# Nanobody mutations against a DUF4367 domain

The target is a DUF4367 domain-containing protein from a bioreactor metagenome. Its site consists mostly of β-strands and nearby loops, mixing aromatic and aliphatic side chains with acidic ones.

Target sequence: MGTSRYDIHEIPEASPGAPDETEIKLSTLDEIPNYIDVPFLYLRGENFEVVEILLTTYSYRKPGFTIEYYMEDTDIALYEQWPSDDQKHITLGFEGEYISYTLPNGNTLEGSYFKEDESFSAAVLINDMVFCIFANDVPSIDTMYEILDSLTWSN

Starting nanobody: EVQLVESGGGLVQPGGSLRLSCAASGRTFGLPVIGWFRQAPGKGRELVASINLFTRSTYYPDSVEGRFTISRDNAKRMVYLQMNSLRAEDTAVYYCAARKSPFPGGPYSYWGQGTQVTVSS

Here is the predicted structure of the unmutated complex.
Amino acid sequence: MGTSRYDIHEIPEASPGAPDETEIKLSTLDEIPNYIDVPFLYLRGENFEVVEILLTTYSYRKPGFTIEYYMEDTDIALYEQWPSDDQKHITLGFEGEYISYTLPNGNTLEGSYFKEDESFSAAVLINDMVFCIFANDVPSIDTMYEILDSLTWSN
Amino acid sequence: EVQLVESGGGLVQPGGSLRLSCAASGRTFGLPVIGWFRQAPGKGRELVASINLFTRSTYYPDSVEGRFTISRDNAKRMVYLQMNSLRAEDTAVYYCAARKSPFPGGPYSYWGQGTQVTVSS
Repeated sequence: MGTSRYDIHEIPEASPGAPDETEIKLSTLDEIPNYIDVPFLYLRGENFEVVEILLTTYSYRKPGFTIEYYMEDTDIALYEQWPSDDQKHITLGFEGEYISYTLPNGNTLEGSYFKEDESFSAAVLINDMVFCIFANDVPSIDTMYEILDSLTWSN
Repeated sequence: EVQLVESGGGLVQPGGSLRLSCAASGRTFGLPVIGWFRQAPGKGRELVASINLFTRSTYYPDSVEGRFTISRDNAKRMVYLQMNSLRAEDTAVYYCAARKSPFPGGPYSYWGQGTQVTVSS
């Protein structure tokens, strides 16, 4: 069996809050290394207010997490997961204005800026990590780049 | 805090149409997936449509595909479910729900109170 592409799409759910998953709210970014022993991305800057950090634990794999930020009128969410081997490929549909951005470690983040929605989404697979960023109320592509320029590795 | 409020339910004849609305209010942060669920009396909740705002994709189960359409208006913070060719088995309370993760399989964390749809002669 060849490598499968990981598609982000809905599947039917049996019920909310599956028993083998636990969500934990963290108070600060400094708590993330207590659960995640590898580098992760965050937004560095005094203009980013951390609104929520949500860790999702699993019985069968490394935890994932979400960091939600507010930057004045802009809402930003970072999603970071280390999925199982059969889910490490990601295929995203890219509509709107295509963007390509080189992260500090050289990997390429790809996605779209949607001018009519004032939003952008982008993703990258880095070895074992799937990283996604989603932002609303992004008035221009310049604002998008301001956000992306603030992405920083934890170590 | 995010609040979801459904509207647009009602009584309709078989073959008819209804458009449900879901208004999102409050301080919104990263709600990439919004879905419509339904629950008939004595049954569990069933996902009937979802829209992933991160990937810009939609999902429908076979039971409603071709009849139901989910859409959104981001500026108004509204999500809609257009239901056409309604059947008696579509009778249910319809719920709008939201999920904070774009990844499949995650739980829906925010729920509205529901709106009744009744399809009968």

Every structure and outcome here is computed, with no experimental measurement behind it. Residues are numbered sequentially along each chain, not by an antibody scheme. All mutations are in the nanobody, and each mutant is compared with the reference, the best design so far.

## Arg27 to Val, Asn52 to Arg, Gly106 to Ala

Arg27 in CDR1 rests against target Tyr70, while Asn52 in CDR2 and Gly106 in CDR3 graze target Ile8 and Glu13, respectively. Predicted binding worsens greatly. The mutant cannot be placed reliably on the target, so contacts offer no explanation.

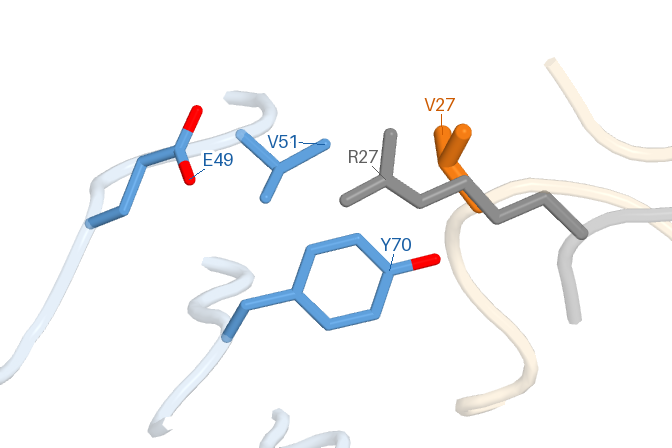
Arg27 to Val near target Val51 and Tyr70, with the old side chain gray, the new one orange and target residues blue. Each close-up shows one of several predicted models, with close polar atoms joined by dashes; some don't hold up in repeat predictions, and the text doesn't count them.

## Phe54 to Pro, Pro104 to Val, Gly106 to Thr

Phe54 in CDR2 contacts target residues including Leu92, Ser121, Cys132 and Phe134. In CDR3, Pro104 touches target Ile8, and Gly106 grazes Glu13. Computed binding is better, and this mutant becomes the reference.

The nanobody shifts. Pro54 keeps the backbone hydrogen bond to target Ser121 and the Phe134 contact, Val104 meets His9 and Ile11, and Thr106 brushes Tyr58 and Gln81. This comparison cannot apportion the credit.

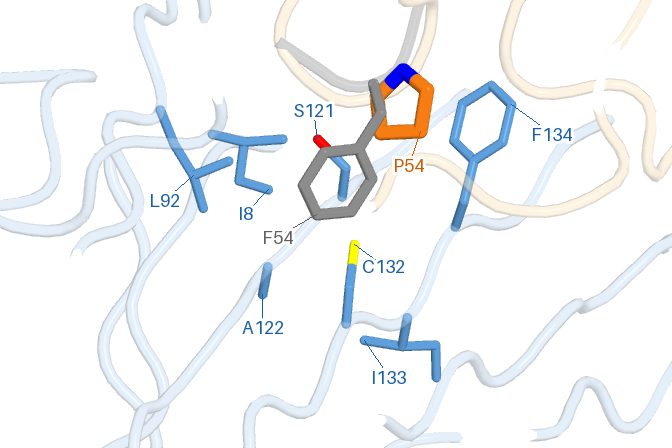
Phe54 to Pro beside target Leu92, Ser121, Cys132 and Phe134.

## Phe103 to Leu

Phe103 in CDR3 lies against a largely hydrophobic target patch that includes Tyr79, Gln81, Val130 and Cys132. The mutation appears to leave modeled binding about the same, and the reference stays.

Leu103 touches target Tyr6, Gln81 and Val130, while salt bridges rearrange elsewhere. A smaller nonpolar side chain may suffice in this background.

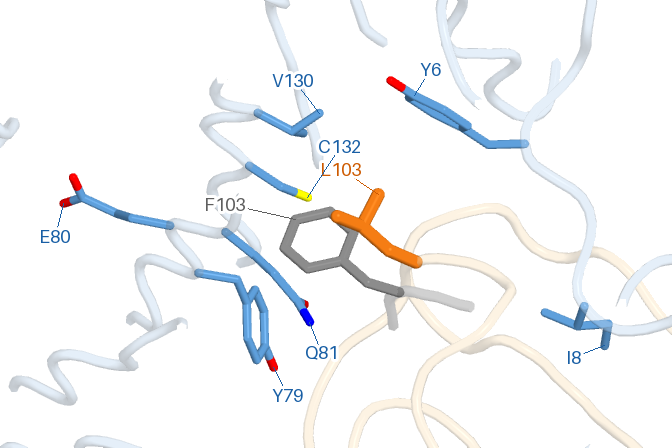
Phe103 to Leu among target Tyr6, Tyr79, Gln81 and Val130.

## Arg27 to Gln, Phe29 to Tyr, Pro54 to Ile

Arg27 touches target Val51 and Tyr70; Phe29, also in CDR1, touches Asp75, Phe134 and Asn136; Pro54 meets Ser121 and Phe134. These mutations seem to diminish predicted affinity.

Gln27 finds no lasting partner, Tyr29 moves toward target Val51 and Glu68, and Ile54 packs against Ser121 without the hydrogen bond. Any of these could contribute.

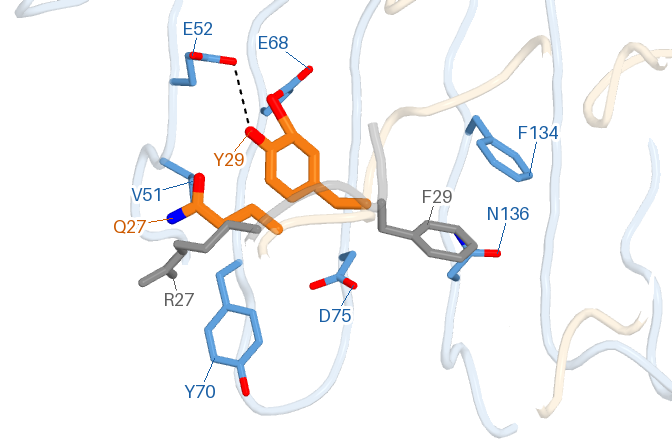
Phe29 to Tyr and Arg27 to Gln near target Val51, Glu68, Tyr70 and Asp75.

## Pro107 to Lys

Pro107 in CDR3 leans on target Glu21. It would seem that lysine leaves predicted affinity higher, and it is carried forward.

Lys107 adds a backbone hydrogen bond to Glu21, though no salt bridge. As the nanobody shifts, Phe103 gains a backbone hydrogen bond to target Gln81 and Val104 reaches Tyr58. Replacing proline frees a backbone NH and may let the loop settle better.

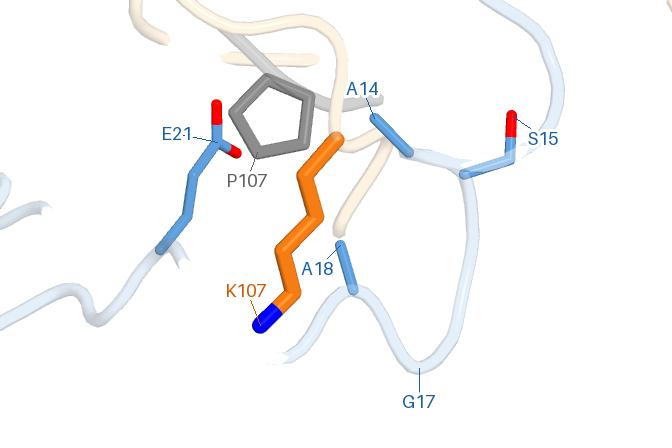
Pro107 to Lys near target Gly17, Ala18 and Glu21.

## Leu53 to Gly, Lys100 to Gly, Ser109 to Lys

Leu53 in CDR2 touches target Phe134. In CDR3, Lys100 forms salt bridges with target Glu52 and Glu68, and Ser109 grazes Glu23. Predicted binding holds, leaving the reference unchanged.

Gly100 trades those salt bridges for a backbone hydrogen bond to target Glu21, which Lys109 also touches. Arg27 now pairs with target Glu23, so new contacts may offset the losses.

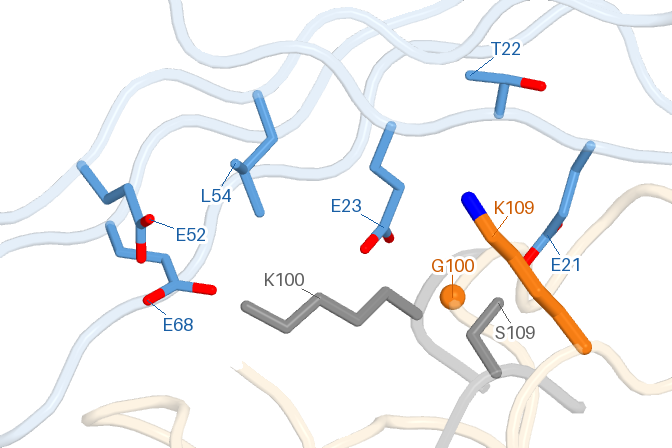
Lys100 to Gly and Ser109 to Lys near target Glu21, Glu23, Glu52 and Glu68.

## Pro54 to Phe, Phe103 to Pro, Val104 to Leu

Pro54 meets target Ser121 and Phe134, Phe103 covers the Val130 patch, and Val104 touches Tyr58, Arg61 and Gln81. Computed binding is far worse.

Phe54 spreads over more of the target, but Pro103 touches only Ile8, and Leu104 moves to Pro83, Gln87 and Val130. Losing the ring at 103 may contribute.

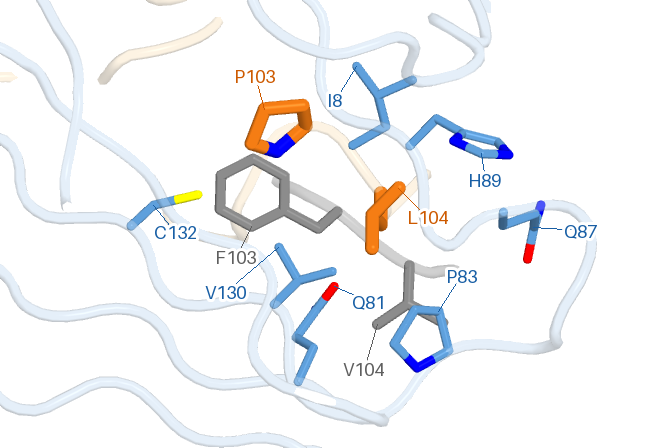
Val104 to Leu and Phe103 to Pro near target Ile8, Pro83, Gln87 and Val130.

## Phe103 to Tyr, Val104 to Pro, Thr106 to Ser

Phe103 and Val104 both touch target Gln81, and Thr106 makes a backbone hydrogen bond to Glu21. The combination appears to impair modeled binding severely.

Tyr103 hydrogen-bonds to the backbone of target Val130, but Pro104 moves to Glu10 and Ser106 scarcely reaches Glu21. The new bond seems insufficient to offset a displaced CDR3.

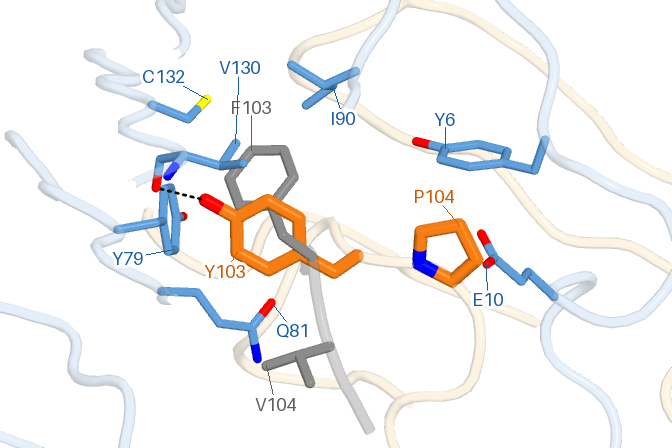
Phe103 to Tyr and Val104 to Pro near target Glu10, Tyr79, Gln81 and Val130.

## Thr55 to His, Val104 to Tyr, Lys107 to Ile

Thr55 in CDR2 touches target Leu92, Val104 lies by Tyr58 and Arg61, and Lys107 holds Glu21. These mutations seem to diminish predicted affinity sharply.

His55 hydrogen-bonds to the backbone of target Thr91, and Ile107 keeps the Glu21 bond. Tyr104 relocates to target Ile11 and Gln87, while Phe103 loses Tyr79 and its Gln81 bond. Bulk at 104 may unseat the loop.

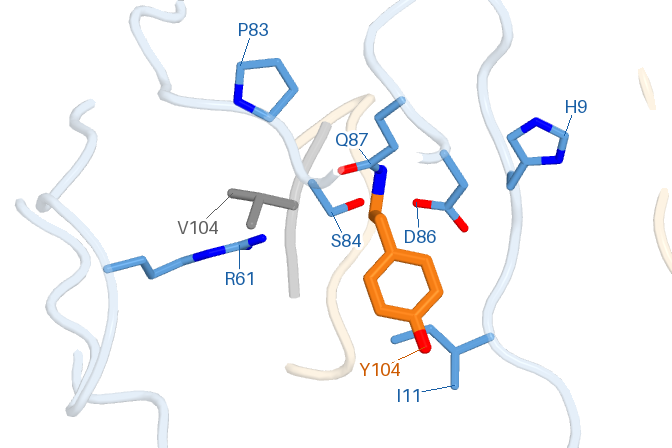
Val104 to Tyr near target Ile11, Arg61 and Gln87.

## Ser57 to Tyr, Phe103 to Tyr, Lys107 to Asn

Ser57 in CDR2 has no regular partner, Phe103 covers the target's Val130 patch, and Lys107 holds Glu21. It would seem that predicted affinity ends up lower.

Tyr103 hydrogen-bonds to the target backbone at Tyr79 and Val130, and Asn107 bonds to Glu21. Val104, however, loses its packing, which may outweigh these bonds.

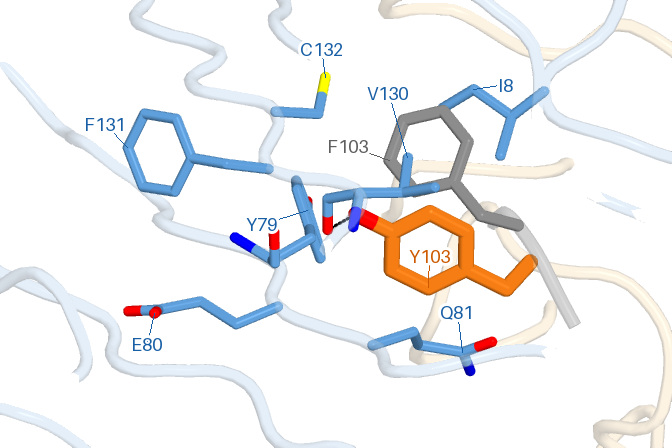
Phe103 to Tyr beside target Tyr79, Gln81, Val130 and Cys132.

## Val104 to Pro

Val104 packs against target Tyr58, Arg61 and Gln81. With the original proline restored, predicted binding worsens.

Pro104 touches target Ile11 instead, and the backbone bonds from Phe103 to Gln81 and Thr106 to Glu21 disappear. Proline's constrained backbone probably suits this loop conformation less well than valine.

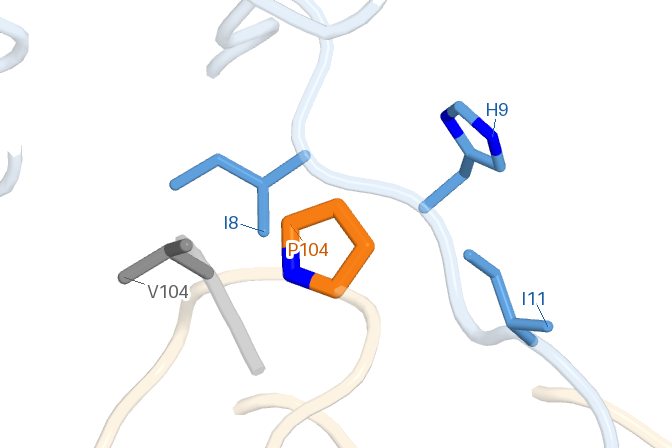
Val104 to Pro near target Ile8, His9 and Ile11, with the old binder laid onto the new pose.

## Ser101 to Tyr, Pro102 to Tyr, Val104 to Thr

In CDR3, Ser101 grazes target Thr56, Tyr58 and Gln81, Pro102 rests on Tyr79, and Val104 touches Tyr58, Arg61 and Gln81. Computed binding is much worse.

Tyr101 hydrogen-bonds to target Thr56, Tyr102 moves to Ile8, and Thr104 keeps only Tyr58. Phe103 loses target Tyr79 and Cys132, suggesting that the added rings displace it.

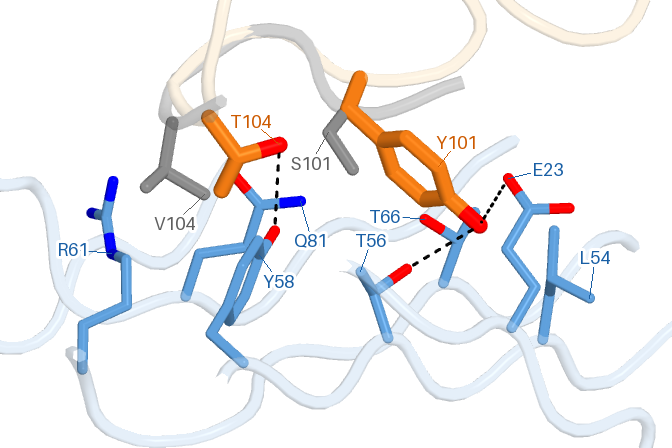
Val104 to Thr and Ser101 to Tyr near target Thr56, Tyr58, Arg61 and Gln81.

## Phe103 to Tyr

Phe103 contacts target Tyr79, Gln81, Ile90, Val130 and Cys132. Adding just a hydroxyl appears to impair modeled binding.

Tyr103 keeps Ile90, Val130 and Cys132 but loses Tyr79 and Gln81. The patch probably prefers a nonpolar tip, since the earlier tyrosine mutants also fare worse despite gaining hydrogen bonds.

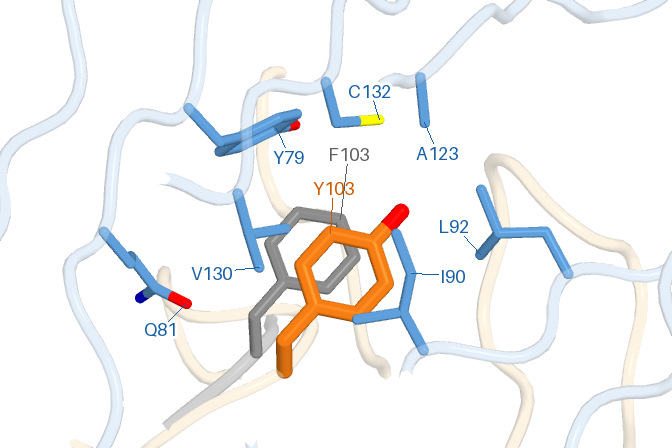
Phe103 to Tyr among target Tyr79, Ile90, Val130 and Cys132.

## Ser109 to Lys

Ser109 only brushes target Glu23. Lysine seems to diminish predicted affinity.

Lys109 packs against Glu23 without a salt bridge, while Val104 loses target Tyr58 and Arg61 and Phe103 loses its Gln81 bond. The shift may cost more than the new contact gives. The earlier mutant that tolerates Lys109 also has glycines at 53 and 100, so context probably matters.

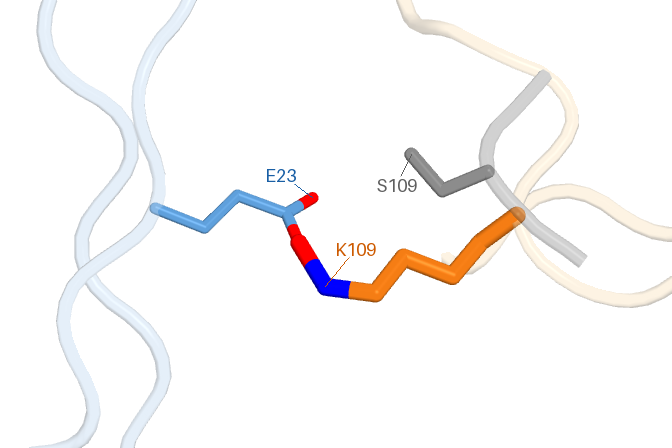
Ser109 to Lys beside target Glu23.

## Pro54 to Phe

Pro54 makes a backbone hydrogen bond to target Ser121 and touches Phe134. It would seem that restoring phenylalanine leaves predicted affinity far lower.

Phe54 keeps both and adds target Cys132 and Ile133, but the nanobody shifts. Phe29 and framework Arg77 lose target Asp75, and Phe103 loses its Gln81 bond. Compact proline may let the other loops seat better, consistent with the earlier isoleucine and phenylalanine mutants.

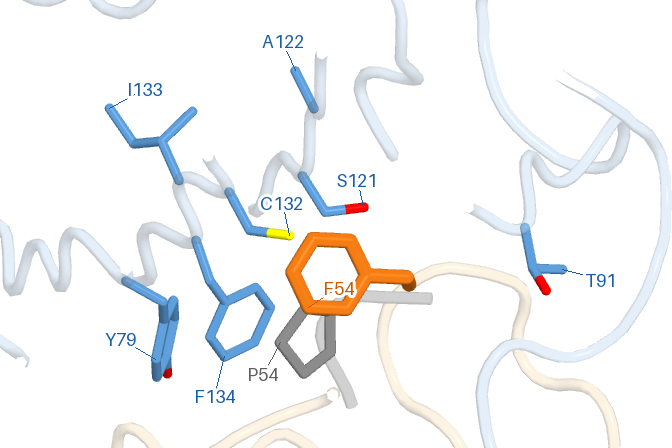
Pro54 to Phe beside target Ser121, Cys132, Ile133 and Phe134.

## The best design and what the target favors

The best design carries Phe54 to Pro, Pro104 to Val, Gly106 to Thr and Pro107 to Lys. It is predicted to bind far better than the start, with a confidently modeled interface.

Final nanobody: EVQLVESGGGLVQPGGSLRLSCAASGRTFGLPVIGWFRQAPGKGRELVASINLPTRSTYYPDSVEGRFTISRDNAKRMVYLQMNSLRAEDTAVYYCAARKSPFVGTKYSYWGQGTQVTVSS

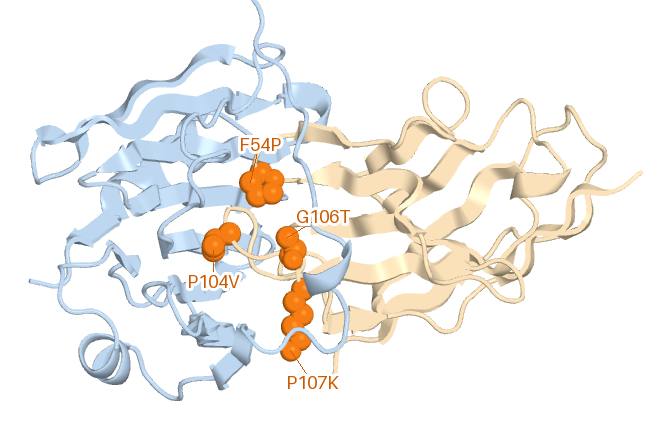
The final complex, with the target pale blue, the nanobody pale orange and side chains that differ from the start as orange spheres.

The predictions favor a nonpolar residue at nanobody position 103 against target Tyr79, Ile90, Val130 and Cys132: phenylalanine, or leucine in the background tested. They favor valine at 104 against target Tyr58, Arg61 and Gln81, and compact proline at 54 beside Ser121 and Phe134. Thr106 and Lys107 hold target Glu21 through their backbones, though threonine's own contribution is not isolated.

Around this core, nanobody Arg56 pairs with target Asp117, Arg77 with Asp75 and Asp137, and Lys100 with Glu52 and Glu68. These positive charges suit the acidic surface, although Lys100 can be lost in one combination at no net predicted cost.

In this design, the predictions argue against phenylalanine at 54, tyrosine at 103, proline at 104 or 107, and lysine alone at 109. They generally favor keeping CDR3 seated over adding local contacts that shift it.